# Redesigning a minibinder for a DUF7344 domain-containing protein

The target is a DUF7344 domain-containing protein from Halobacteria.

Target sequence: MTVLDQAHGIPIDPDDAFHVMSNSRRRQVLLSLSQSEEPQTASELAREIAAIENLVAPSEVTGEQRTTVYVALIQSHLEMMDDLGVVDYDERGKRVEATEATKPVANHIREITSACYDPEGSE

Starting binder: SNPYYEQGRREVERLRSLYDGFVPEDVLEELEELLEEVEEAEEEEEQREVFKRVVDLVMGAMFMARLYKERAEQQ

In silico complex, binder last:
Amino acid sequence: MTVLDQAHGIPIDPDDAFHVMSNSRRRQVLLSLSQSEEPQTASELAREIAAIENLVAPSEVTGEQRTTVYVALIQSHLEMMDDLGVVDYDERGKRVEATEATKPVANHIREITSACYDPEGSE
Amino acid sequence: SNPYYEQGRREVERLRSLYDGFVPEDVLEELEELLEEVEEAEEEEEQREVFKRVVDLVMGAMFMARLYKERAEQQ
């Protein structure tokens, strides 16, 4: 990574960007962190993602629905995203924080998503 | 007709139009395979699930291609 990369664009390698962006759970982690003023736990992120996937309010997410997402986050997604610098993941505390890359990537997700059709019934 | 297929085709065409030459051929080939799966699926739930994979791949490819294009233009 060079100073020019940081000055002119998002500080992530394009191949890494492809991998980060090619999964809805990873995209939602970035969206949630970009809106947060505090670190979020993997459990909180799992509940939010499970709510979205199952079309229910977060308070209605079952333990099984949350656990399914939680396992995927802690075994795969969060470590990968930390390695790539798009989040800061504390494995011992299961807490996730934004990095300087989080908001720019999340903004790009919002730009692309607004152009794509979402057949789940949202406008 | 299949609205998930029609939308997926539009998104792949948009990707090609915006980032011609910056999308790896193997990614485009996988997108075409996924679109065939969406077209062949008879159940809406299956169409929707495969379509979500199309969206994932398109979003990844658009972001990657944008970065390659921007970096090629900076120098």

All structures and binding effects here are computed, not measured.

## Trial 1: Q7L+A61V

Problem: Does Q7L+A61V give the target a stronger partner than the starting design?

Solution: No, a predicted equivalent. On binder helix 1, Leu7 loses Gln7's contact with target Tyr117, while on helix 3, Val61 settles against target Phe18. These effects may cancel. The starting design remains the incumbent.

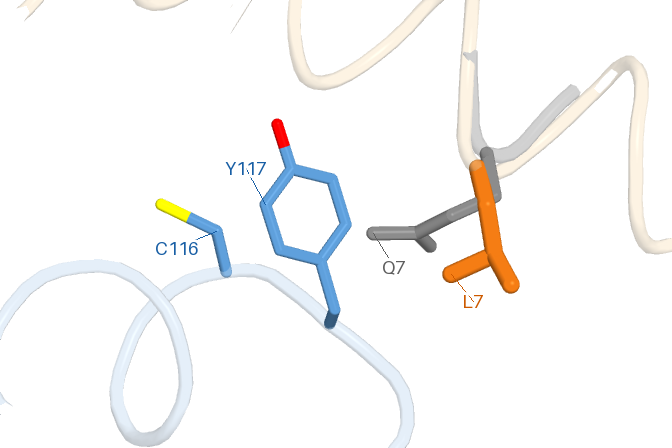
Q7L near target Cys116 and Tyr117, with the old side chain gray, the new orange and target residues blue. These views use one predicted model apiece and draw its polar contacts as dashes; a bond that most other predictions lack is treated as absent in the text.

## Trial 2: D56I+M62L+L67E

Problem: Does D56I+M62L+L67E leave the target more firmly bound?

Solution: No, far less firmly in the prediction, with no reliable placement. These helix 3 changes remove Asp56's salt bridge to target Arg27, reshape a contact with target Ile112 and put charge beside target Pro14. Any could be responsible.

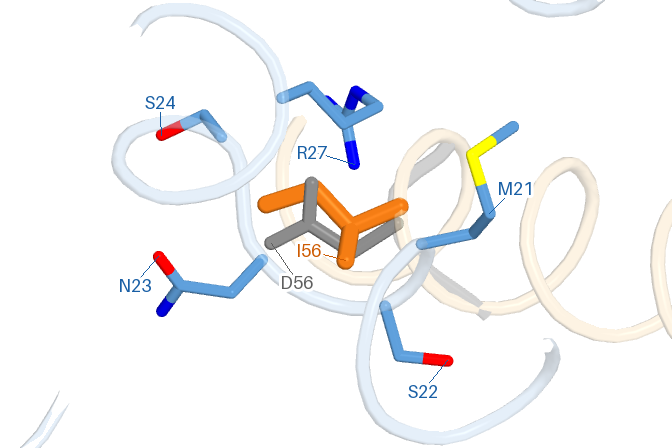
D56I overlaid near target Ser22, Asn23 and Arg27.

## Trial 3: R48W+G60V

Problem: Which bin fits R48W+G60V: stronger binder, weaker binder or no change?

Solution: Much weaker, as modelled. The binder docks differently: Arg48 touched target Glu120, but Trp48 meets target Ser43, Arg66, Thr67 and Tyr70. Valine may not fit where Gly60 skimmed the target.

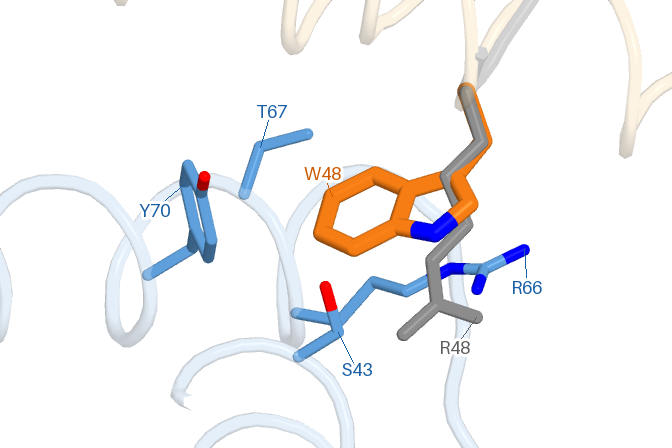
R48W overlaid near target Ser43, Arg66, Thr67 and Tyr70.

## Trial 4: D56F+R66V

Problem: Does D56F+R66V damage the interface?

Solution: Yes, predicted binding suffers badly, and docking becomes uncertain. Binder Asp56 and Arg66 formed salt bridges with target Arg27 and Glu111, respectively, which nonpolar replacements cannot do.

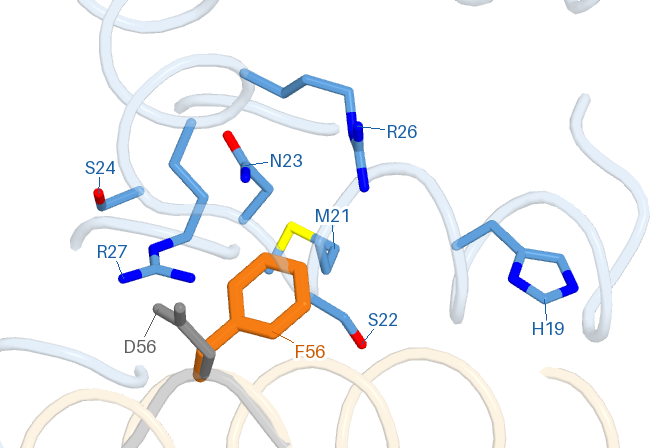
D56F overlaid near target Ser22, Asn23 and Arg27.

## Trial 5: M59Y+M62F

Problem: Before ordering M59Y+M62F, should we expect better or worse binding?

Solution: Better; predicted binding improves. On helix 3, Tyr59 keeps methionine's contacts, adds target Met21 and Tyr117, and hydrogen-bonds to target Thr113. Phe62 retains target Ile112 and reaches Cys116. The rings probably fill this largely hydrophobic surface better. This becomes the incumbent.

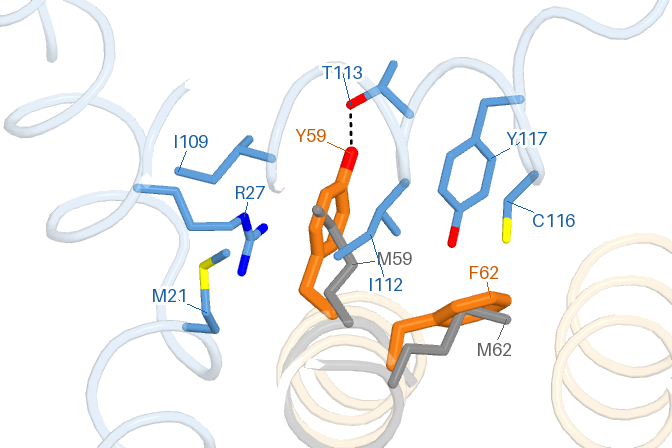
M59Y+M62F near target Met21, Ile112, Thr113 and Cys116.

## Trial 6: R66F+R71Y

Problem: Does R66F+R71Y make a stronger partner than the incumbent?

Solution: No, a computed equivalent. Helix 3 loses salt bridges to target Glu111 and Asp13, though Phe66 still rests on target His108. Those bridges appear dispensable. The incumbent stays.

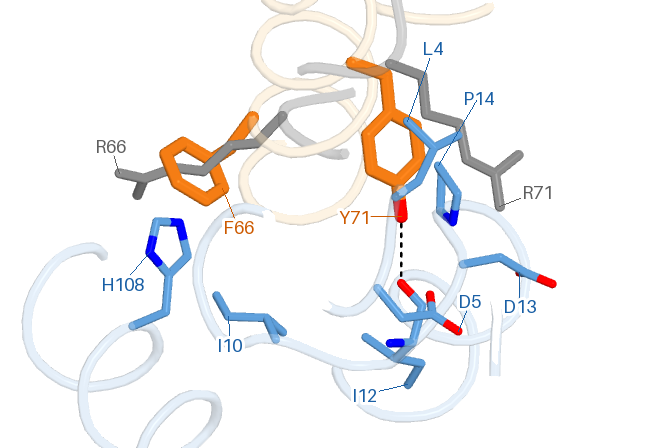
R66F+R71Y near target Asp13, Pro14 and His108.

## Trial 7: D56Q+E70R

Problem: Is the target held more firmly with D56Q+E70R?

Solution: No, far less firmly by prediction, and no dependable complex emerges. Binder Glu70 only grazed target His8, so the likelier cause is losing Asp56, which paired with target Arg27 and hydrogen-bonded to target Ser24's backbone.

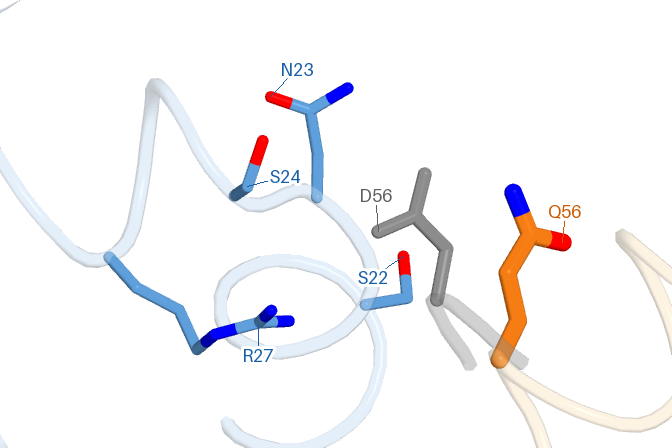
D56Q near target Ser22, Ser24 and Arg27.

## Trial 8: G60A+A61Q

Problem: Does G60A+A61Q sort as stronger, weaker or unchanged?

Solution: Predicted much weaker, without a convincing placement. Binder Gly60 lies close to target Phe18, Met21 and Ser22, where even a methyl group may crowd the interface. The larger, polar Gln61 could also contribute.

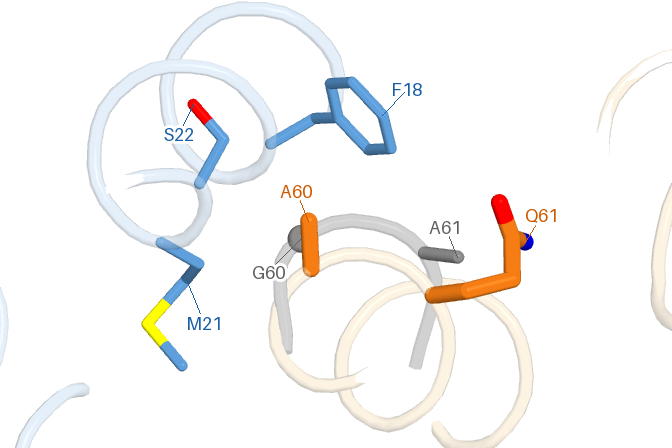
G60A+A61Q near target Phe18, Met21 and Ser22.

## Trial 9: E11M+R14F

Problem: Does E11M+R14F harm the interface?

Solution: No, it is predicted to benefit binding. On helix 1, Met11 gives up glutamate's hydrogen bond to target Tyr117 but lies against both that ring and Cys116, while Phe14 covers target Ala115. Added nonpolar contact plausibly outweighs the lost bond. Both changes carry forward.

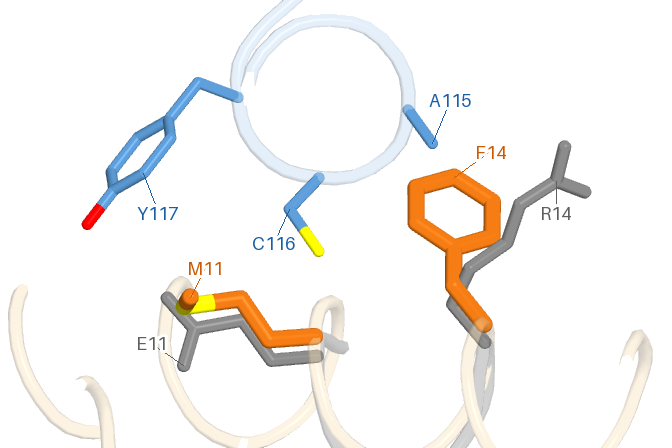
E11M+R14F near target Ala115, Cys116 and Tyr117.

## Trial 10: V58E+E70A

Problem: Would V58E+E70A bind better or worse than the incumbent?

Solution: Worse; computed binding drops, although on helix 3 Glu58 gains a hydrogen bond to target Tyr117 and Ala70 meets target Leu4. These contacts do not explain the decline.

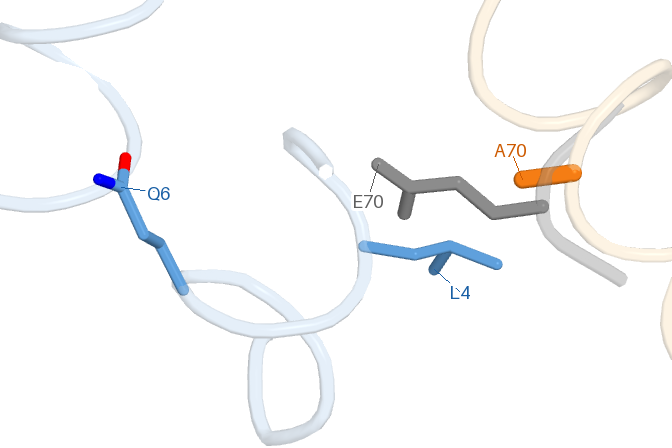
E70A near target Leu4 and Gln6.

## Trial 11: R10Y+Y59N+L67F

Problem: Does R10Y+Y59N+L67F offer the target a stronger partner?

Solution: No, a far weaker one, as modelled. Binder Tyr10 gains target Cys116, but Asn59 touches only target Arg27, and Phe67 loses target Ile12. Removing Tyr59's broad packing and hydrogen bond is a likely, though not isolated, cause.

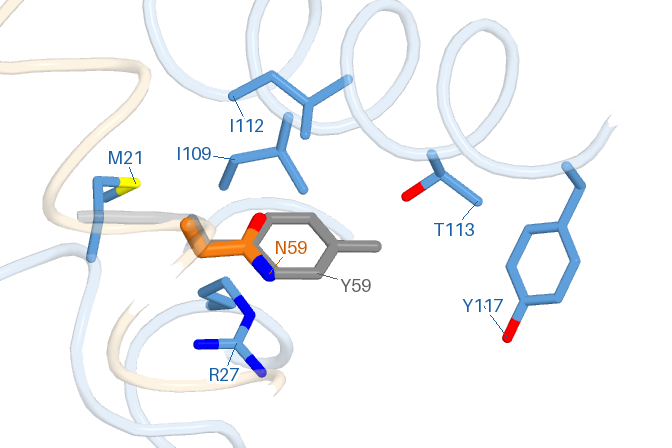
Y59N near target Met21, Arg27, Ile112 and Thr113.

## Trial 12: Y4F+L18R

Problem: Does Y4F+L18R grip the target more firmly?

Solution: No, about as firmly in the prediction. Neither helix 1 position consistently touches the target before or after, and neither change is kept.

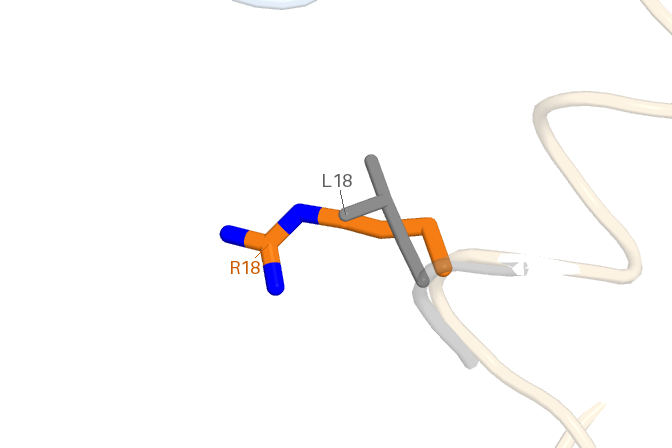
L18R, with no target residue close enough to draw.

## Trial 13: Y59T+F63S+Y68I

Problem: Where does Y59T+F63S+Y68I belong: stronger, weaker or unchanged?

Solution: Far weaker, by computation. Thr59 retains only target Arg27, Ser63 only target Met21, and Ile68 loses target Pro14 and the hydrogen bond to Asp15. Removing these rings together probably strips too much packing from helix 3.

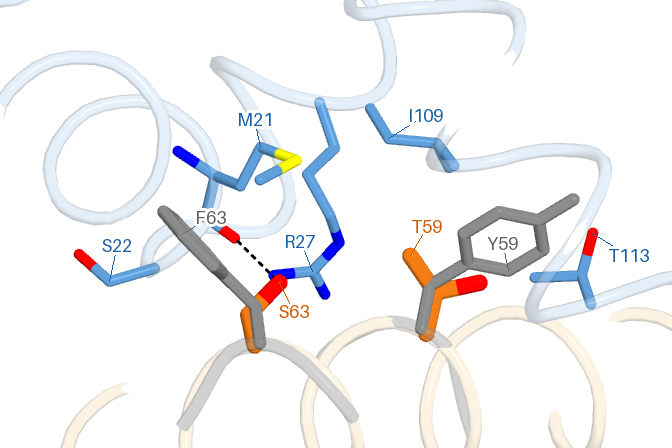
Y59T+F63S overlaid near target Met21, Arg27 and Thr113.

## Trial 14: F14Y+F63T+Q74H

Problem: Does F14Y+F63T+Q74H weaken the interface?

Solution: No, predicted binding holds. Binder Thr63 loses target Ile10, Ile12 and Val105 but hydrogen-bonds to His108. Tyr14 keeps target Ala115, and His74 gains target Ala7. The gains may offset the lost packing. The incumbent stays.

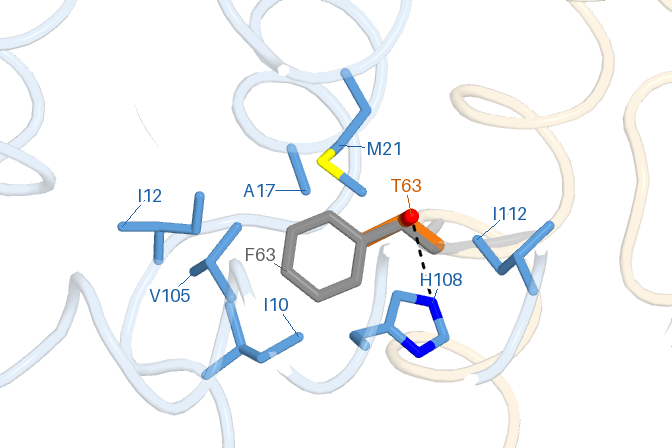
F63T near target Ala17, Met21 and His108.

## Trial 15: F51W+E70N

Problem: If we order F51W+E70N, should it bind better or worse?

Solution: Worse; predicted binding drops. On helix 3, Trp51 merely brushes target Tyr117, as phenylalanine did, and position 70 still lacks a steady partner. Elsewhere, binder Gln7 and Phe63 lose contacts, for no evident reason.

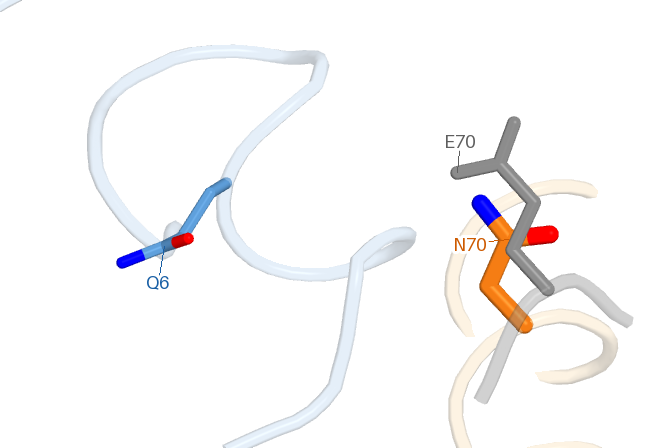
E70N near target Gln6.

## Trial 16: G60Q+E70Q

Problem: Is G60Q+E70Q a stronger partner for the target?

Solution: No, it is predicted to be far weaker, with uncertain docking. Binder Glu70 had no lasting target contact, so suspicion falls on Gln60 crowding target Phe18, Met21 and Ser22.

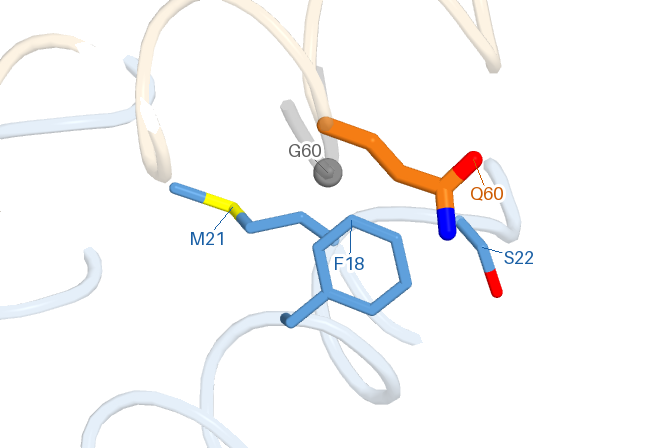
G60Q near target Phe18, Met21 and Ser22.

## Trial 17: F14R+V27I+F63L

Problem: Does F14R+V27I+F63L hold the target more firmly than the incumbent does?

Solution: Yes, more firmly, as modelled. The restored Arg14 hydrogen-bonds to the target backbone at Ala115 and Pro119. On helix 2, Ile27 keeps valine's contact with target Phe18. Leu63 touches less than phenylalanine did but retains target Ala17, Met21 and His108. The new hydrogen bonds may help, though no change is tested alone. This becomes the incumbent.

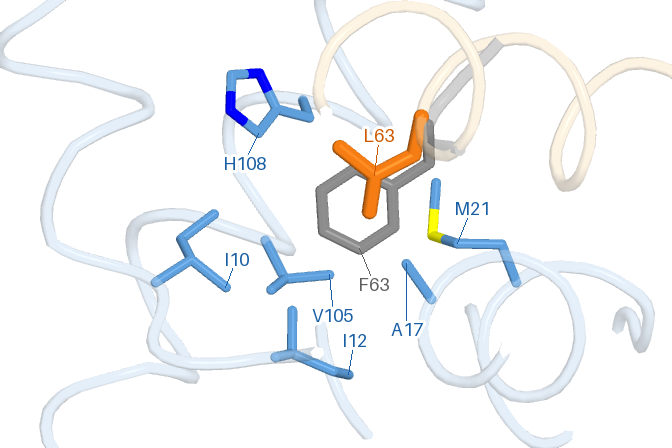
F63L near target Ala17, Met21 and His108.

## Trial 18: I27V+D56V+L57T

Problem: Is I27V+D56V+L57T a stronger binder, a weaker one or no different?

Solution: Much weaker in the prediction, with no trustworthy placement. Val56 cannot reproduce aspartate's salt bridge or side-chain hydrogen bond, and binder positions 27 and 57 both offer target Phe18 less hydrophobic surface.

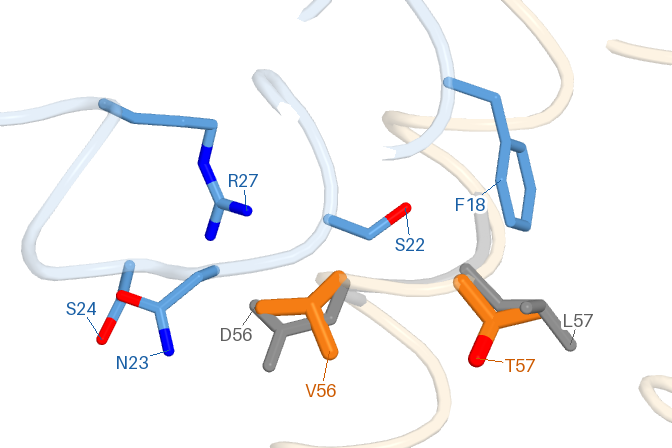
D56V+L57T overlaid near target Phe18, Ser24 and Arg27.

## What this target wants

The best design comes from trial 17. It differs from the start by E11M+V27I+M59Y+M62F+F63L and is predicted to bind far better, with a confidently modelled interface.

Final binder: SNPYYEQGRRMVERLRSLYDGFVPEDILEELEELLEEVEEAEEEEEQREVFKRVVDLVYGAFLMARLYKERAEQQ

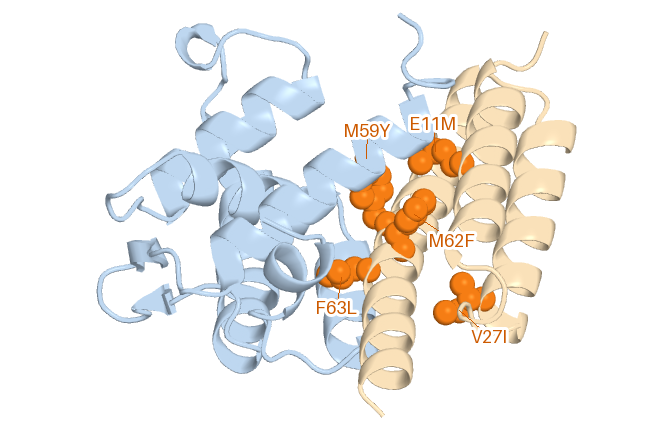
The final complex, with the target pale blue, the binder pale orange and side chains that differ from the start as orange spheres.

The predictions favor an interface carried by binder helix 3. They prefer a short acidic side chain, Asp56, beside target Ser24 and Arg27, and tiny Gly60 where the helix passes target Met21. Aromatic Tyr59 and Phe62 together suit the surface around target Ile112. Position 63 needs no ring: leucine serves, and threonine is tolerated, each alongside other changes.

Around that core, the favored design surrounds target Phe18 and Pro14 with hydrophobic Ile27, Leu57, Met64 and Leu67, while Tyr68 hydrogen-bonds to target Asp15. From helix 1, nonpolar Met11 covers target Cys116 and Tyr117, and Arg14 donates hydrogen bonds to the nearby backbone.

The predictions argue against replacing Asp56, enlarging Gly60 or shrinking Tyr59. Every such variant fares far worse, although each also carries other changes.